# Side-chain changes in a minibinder against a putative bacterial endonuclease

The target is a putative endonuclease from bacteria, possibly a single domain of it.

Target sequence: MSDWFVYVLRCGDGSLYTGITTDVARRLAEHASGGPRAAKYLRGRGPLELAFSVPVGGKSAALSLEGWIKRLPKRRKELFVTGLLLWPGQG

Starting binder sequence: SPASWFLRNGPSGRSLKPFAETLADIYREGDYDIFDFEAFSVEQLEDALAFIRYGERLIAAASDELVSPRARRGALRVLRAWRERVERLLRERA

Backbone model:
């Protein structure tokens, strides 16, 4: 079975985008292409860089972590993508 | 674990500047209690310490073009304060 990943992208304007996928490289390529499979938010916000990714196993766990990251204030999110902010009990 | 990923990968190339600027903002605002280190397990404290030391090295080594001298000073003061607090907690639990 494929692991689900949570990932965070750094956009060209410095903003952060959080998503989930089973294949980070493929998903990043889709976003970078700007085509119909790219997230609408990311169109025109290139260049994109992978700031963080982590395997989390199942889709439910990935959705939970994605939601938690999205709710973080910008300051905490910046610390999270550099490793300093650890989320509780997730392993 | 997520902590292990951070220790292996660190900040991406374009994330170091925002990281340093975020820490410098924390310094200017005096918002040092953004992390509740007392609630961390020993393993979490050890991971945090390793990452704080790594962050100190990256920020100290960054060019002035990437991280302004003012942002560097503020960021390093915050990281040093956090490092000393984490080191103290680890000693207390040893």
């Amino acid at each position: 079975m494929s692991d689900w990943f949570v990932y965070v992208l750094r956009c060209g304007d410095g903003s952060l985008y959080t998503g989930i996928t089973t294949d980070v490289a493929r998903r990043l390529a889709e976003h970078a292409s700007g085509g119909p499979r790219a997230a609408k938010y990311l169109r025109g916000r290139g260049p994109l860089e992978l700031a963080f990714s982590v395997p989390v196993g199942g889709k439910s766990a990935a959705l939970s972590l994605e939601g938690w990251i999205k709710r973080l204030p910008k300051r905490r999110k910046e610390l999270f993508v550099t490793g300093l902010l650890l989320w509780p009990g997730q392993g | 674990s997520p902590a292990s990923w951070f220790l292996r990968n660190g900040p991406s190339g374009r994330s170091l500047k925002p990281f340093a600027e975020t820490l410098a903002d924390i310094y200017r605002e005096g918002d040092y209690d953004i992390f509740d280190f007392e609630a961390f397990s020993v393993e979490q404290l050890e991971d945090a310490l390793a990452f704080i030391r790594y962050g100190e090295r990256l920020i100290a080594a960054a060019s002035d073009e990437l991280v302004s001298p003012r942002a560097r000073r503020g960021a390093l003061r915050v990281l040093r304060a956090w490092r000393e607090r984490v080191e103290r907690l680890l000693r207390e639990r040893a």

All structures and effects on binding here are computed, so treat them as plausible estimates rather than measurements.

## 1. Trp5Ser + Gln44Leu

The starting binder is the first template, the design against which a variant is compared. Its Trp5, in helix 1, rests against target Phe52 and Ser53 and hydrogen-bonds to the Ser53 backbone, while its Gln44, in helix 3, grazes target Leu86.

Predicted affinity is essentially unchanged, and the template stays. Ser5 only brushes target Val54, whereas Leu44 settles against Leu86. A loss and a gain may cancel, or neither change may matter much.

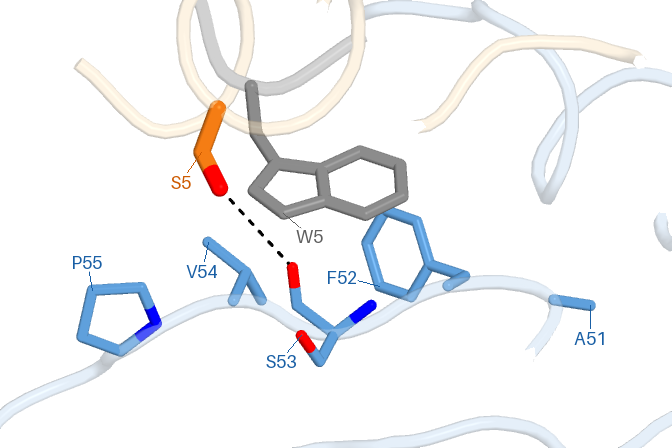
Trp5Ser beside target Phe52, Ser53 and Val54, with the old side chain gray, the new one orange and target residues blue. The close-ups each come from a single predicted structure, whose polar contacts are dashed; a bond that most other predictions lack is treated as absent in the text.

## 2. Ser15Tyr

Ser15, in binder helix 2, hydrogen-bonds to target Arg10. With tyrosine here, predicted affinity decreases. The new side chain cannot be placed reliably, so any explanation is tentative, but a rigid ring may be unable to fit while preserving that bond.

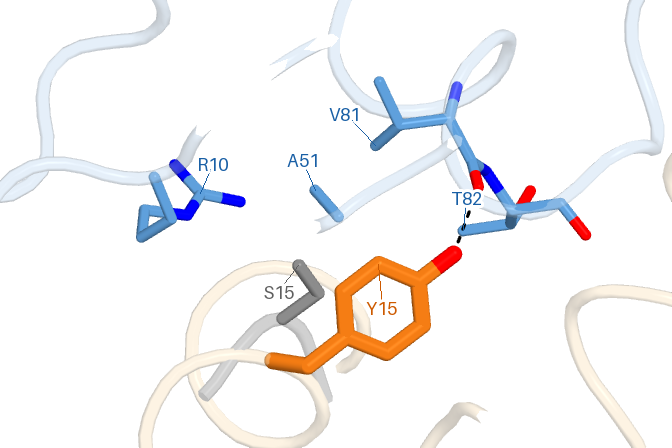
Ser15Tyr with target Arg10, Ala51, Val81 and Thr82.

## 3. Phe35Ile

From a binder loop, Phe35 lies against target Leu79, Leu84 and Leu85. Isoleucine brings a large increase in predicted affinity, and this variant becomes the template.

Ile35 keeps Leu79 and Leu84 but no longer reaches Leu85. A compact, branched side chain probably fits these leucines better than an aromatic ring does. Notice that touching more residues need not mean fitting better.

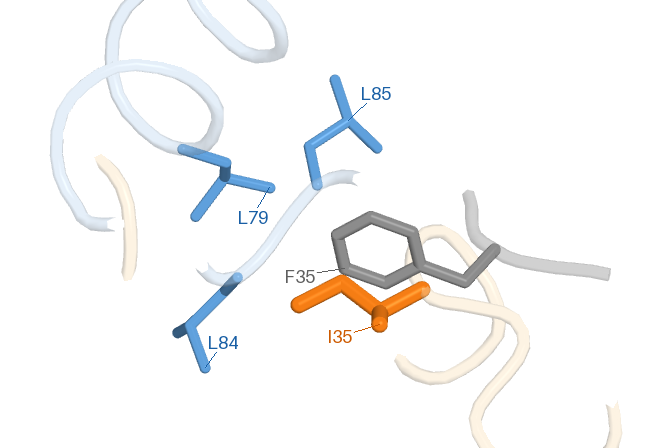
Phe35Ile with target Leu79, Leu84 and Leu85.

## 4. Ile34Ala

Next door in the binder loop, Ile34 contacts Arg75, Arg76 and Leu79 on a target helix. Predicted affinity decreases when it is trimmed to alanine. Ala34 makes a backbone hydrogen bond to Arg76 but loses the packing. Arginine has a hydrocarbon stem, so the two arginines and the leucine likely form a nonpolar surface that a methyl group cannot cover.

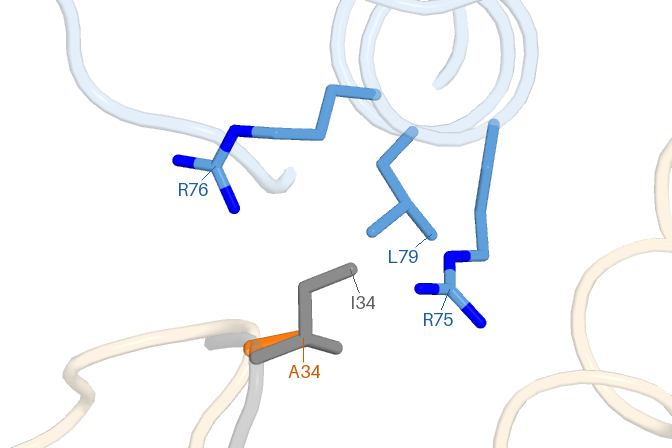
Ile34Ala with target Arg75, Arg76 and Leu79.

## 5. Trp5Phe

In the current template, Trp5 lies along target strand residues Leu50, Ala51 and Phe52. Phenylalanine leaves predicted affinity about level and is not adopted. It touches the same residues, suggesting that a smaller ring covers this surface adequately.

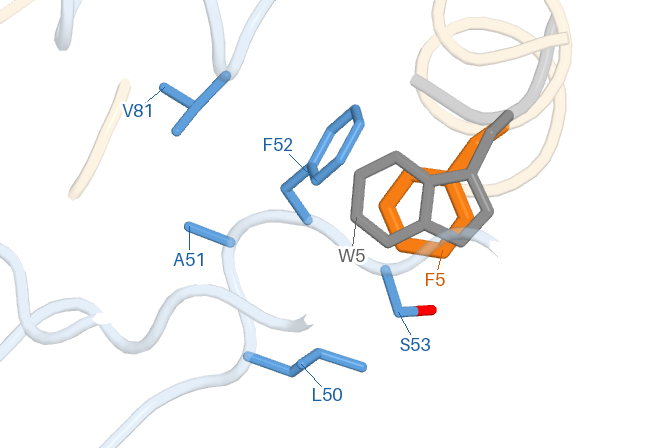
Trp5Phe with target Leu50, Ala51 and Phe52.

## 6. Glu29Leu

Glu29, in binder helix 2, forms a salt bridge with target Arg75. The change to leucine decreases predicted affinity. Leu29 only skims the arginine and offers it neither a charge nor a side-chain hydrogen bond, which probably accounts for the loss.

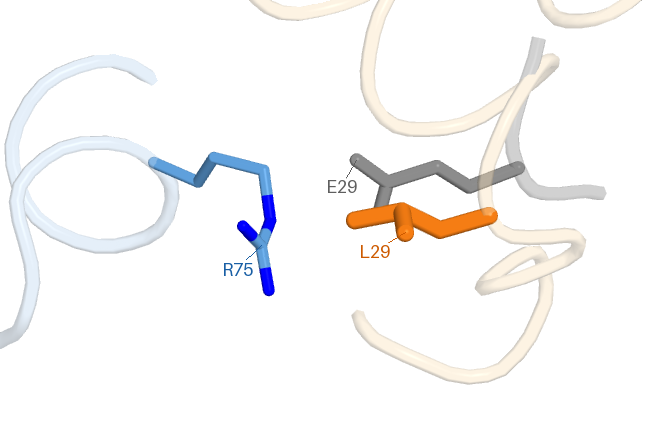
Glu29Leu with target Arg75.

## 7. Ile35Tyr

The template's Ile35 sits against target Leu79 and Leu84. Predicted affinity decreases sharply with tyrosine. Tyr35 keeps both contacts and reaches target Leu85, as phenylalanine does. Distant contacts shift too, with binder Pro2 leaving target Trp87 and binder Trp5 leaving target Leu50. A bulky ring here may force the binder to sit differently.

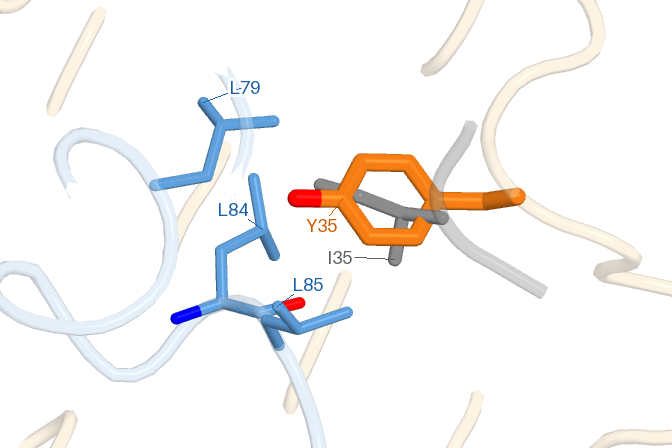
Ile35Tyr with target Leu79, Leu84 and Leu85.

## 8. Ser12Asn

Binder loop residue Ser12 hydrogen-bonds to target Glu49. Asparagine makes no clear difference to predicted affinity, so serine stays. Asn12 loses the bond and has only marginal contact with Glu49. The bond may be worth little, as is common where water can replace either partner.

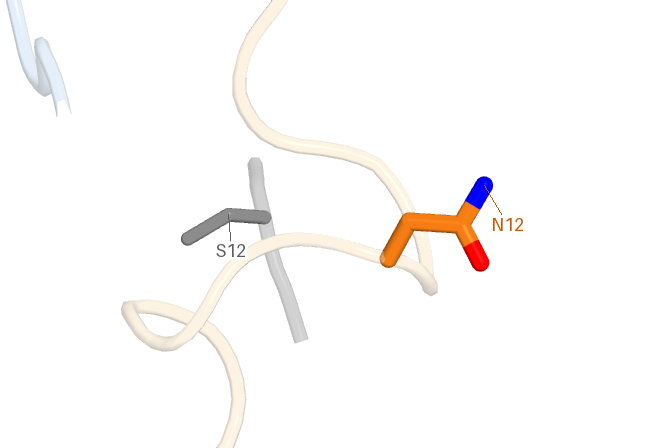
Ser12Asn, with the old binder overlaid on the new pose and no target residue near enough to draw.

## 9. Ser15Gln

This variant replaces binder Ser15, a hydrogen-bond partner of target Arg10, with glutamine. Predicted affinity holds steady, and the template is retained. Gln15 preserves the bond while leaning against Arg10 and target Ala51. The position evidently accepts something longer than serine, so tyrosine's difficulty may lie in its broad, rigid ring.

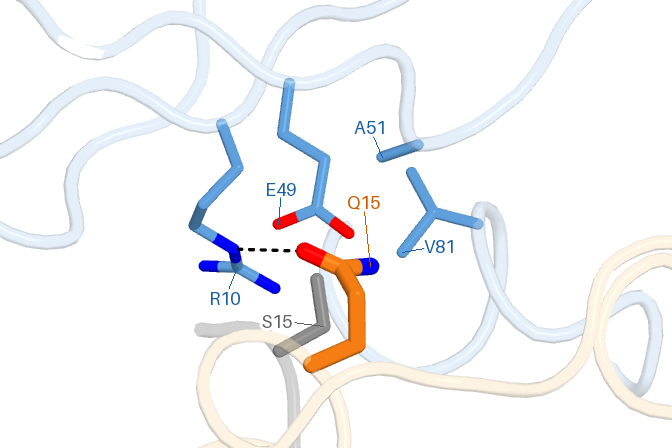
Ser15Gln with target Arg10, Glu49, Ala51 and Val81.

## 10. Leu23Phe

Leu23, in binder helix 2, makes only glancing contact with target Leu79. A decrease in predicted affinity follows the change to phenylalanine. Phe23 actually meets Leu79 more fully, so the contacts do not explain the result. One possibility is that the ring crowds the binder's own side chains.

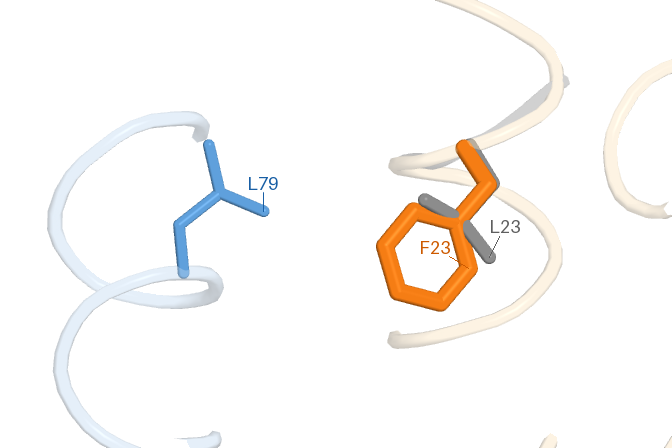
Leu23Phe with target Leu79.

## 11. Ser15Gln + Glu29Ser

Both changes fall in binder helix 2, where Ser15 hydrogen-bonds to target Arg10 and Glu29 pairs with target Arg75. Together they leave predicted affinity much the same, and neither is carried forward.

Gln15 bonds to Arg10, Ser29 hydrogen-bonds to Arg75, and binder Asp25 gains a salt bridge with that same arginine. Compare Glu29Leu: the glutamate seems dispensable when other polar groups take over its role.

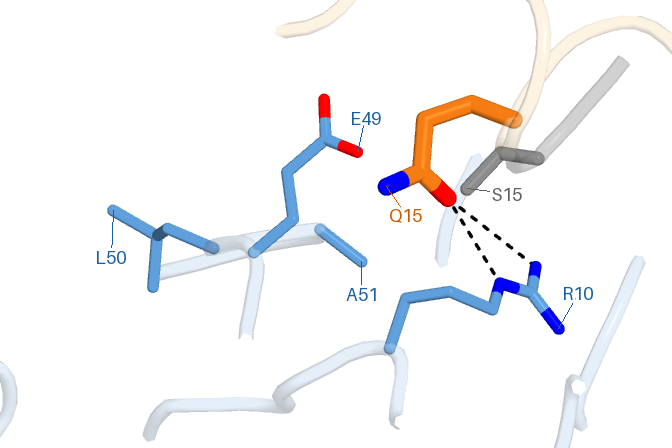
Ser15Gln with target Arg10, Glu49, Leu50 and Ala51.

## 12. Ile26Glu + Ile35Leu

Ile26, in binder helix 2, lies against target Arg75 and Leu79, while binder Ile35 meets target Leu79 and Leu84. This pair of changes greatly decreases predicted affinity.

Glu26 hardly reaches Arg75, and Leu35 trades Leu79 for target Leu85. Binder Asp31 and Ile34 also lose their hold on Arg75. A charge may be poorly suited to the nonpolar spot at 26, or leucine's different branching may misplace the loop. The variant cannot separate these effects, but it shows that an acid near an arginine does not guarantee a salt bridge.

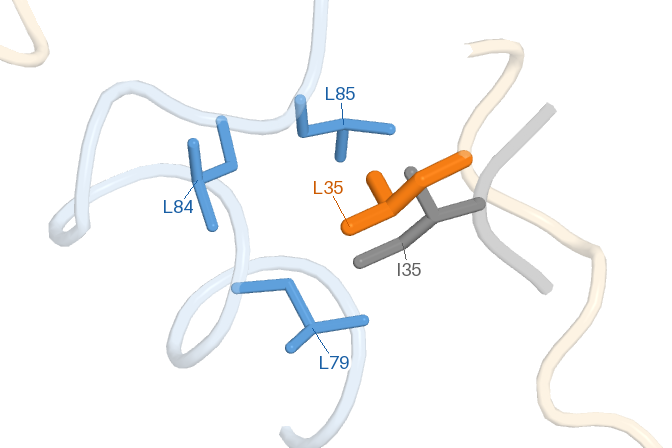
Ile35Leu with target Leu79, Leu84 and Leu85.

## 13. Pro18Ala + Phe51Ile

Pro18, in binder helix 2, touches target Arg10, and Phe51, in binder helix 3, contacts target Thr82 and Leu84. Predicted affinity increases, and both changes join Phe35Ile in the template.

Ala18 just brushes target Arg10 and Glu78, while Ile51 keeps the ring's partners and adds target Gly83. Elsewhere, binder Arg14 gains a salt bridge with target Glu49, and binder Phe19 reaches Leu84. Alanine may steady the helix by restoring the backbone NH that proline lacks, and isoleucine may fit the target more closely. Neither change can be credited alone.

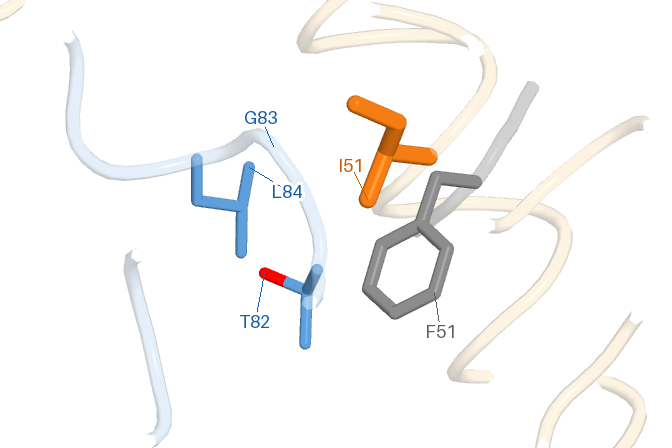
Phe51Ile with target Thr82, Gly83 and Leu84.

## 14. Trp82Phe

In the new template, Trp82 extends from helix 4 to target Leu79 and Leu84. Predicted affinity scarcely moves with phenylalanine, so tryptophan remains. Phe82 has no consistent contact with the target, which suggests that the other binder residues around these leucines cover them well enough.

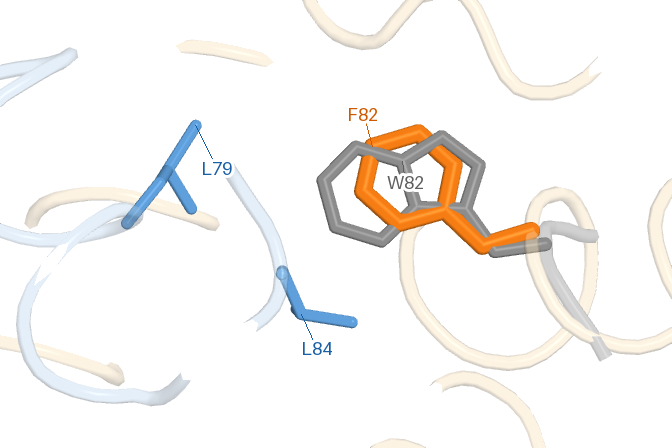
Binder Trp82Phe with target Leu79 and Leu84.

## 15. Glu29Tyr

Binder Glu29 still makes its salt bridge with target Arg75. Substituting tyrosine decreases predicted affinity. Tyr29 finds no lasting partner on the target despite its hydroxyl. As with leucine, the likely cost is a polar interaction lost without replacement.

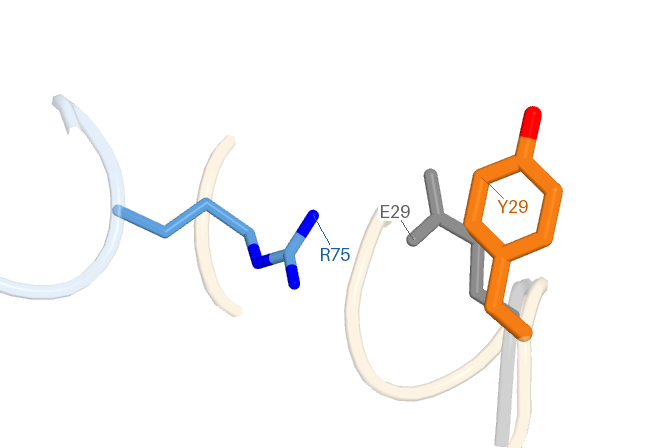
Glu29Tyr with target Arg75.

## 16. Asp31Ile

Asp31, in the binder loop after helix 2, also forms a salt bridge with target Arg75. With isoleucine, predicted affinity is about the same, and the template stands. Ile31 lies against the arginine, so nonpolar contact may offset the missing charge pair. Salt bridges to the same residue need not be equally important.

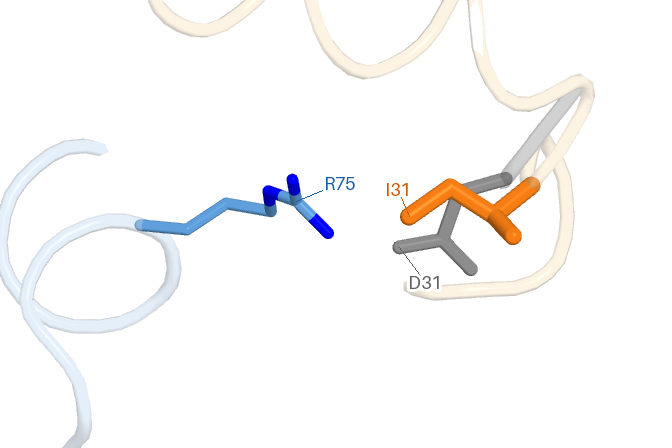
Asp31Ile with target Arg75.

## What this target wants from a binder

The best design is variant 13, carrying Pro18Ala + Phe35Ile + Phe51Ile. Its predicted affinity is far higher than the starting binder's, and its interface is modelled with confidence.

Final binder sequence: SPASWFLRNGPSGRSLKAFAETLADIYREGDYDIIDFEAFSVEQLEDALAIIRYGERLIAAASDELVSPRARRGALRVLRAWRERVERLLRERA

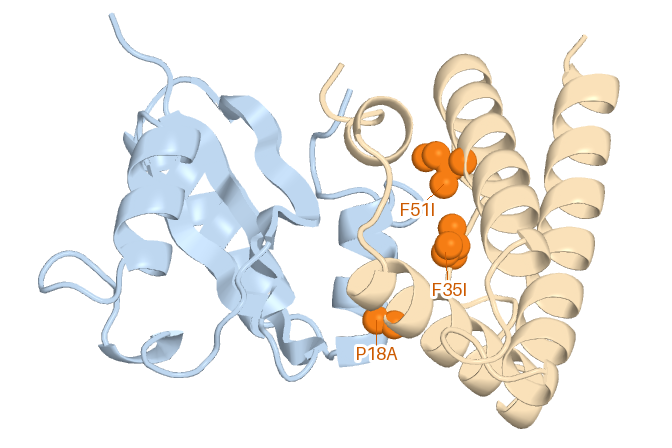
The final complex, with the target pale blue, the binder pale orange and side chains that differ from the start as orange spheres.

Above all, the predictions favor well-fitted nonpolar side chains around target Leu79 and Leu84. Binder position 35 strongly prefers isoleucine to phenylalanine or tyrosine, and position 34 prefers isoleucine to alanine. Ile51 and Ala18 are favored as a pair.

They also favor a polar partner for target Arg75 at binder position 29: glutamate, or perhaps serine supported by Asp25. At binder position 15, either serine or glutamine supplies a hydrogen bond to target Arg10. Binder positions 5, 12, 31 and 82 tolerate the replacements tried.

The changes to avoid, by these predictions, are aromatic rings at binder positions 15, 23, 29 and 35, leucine at 29, alanine at 34, and the combination Ile26Glu + Ile35Leu.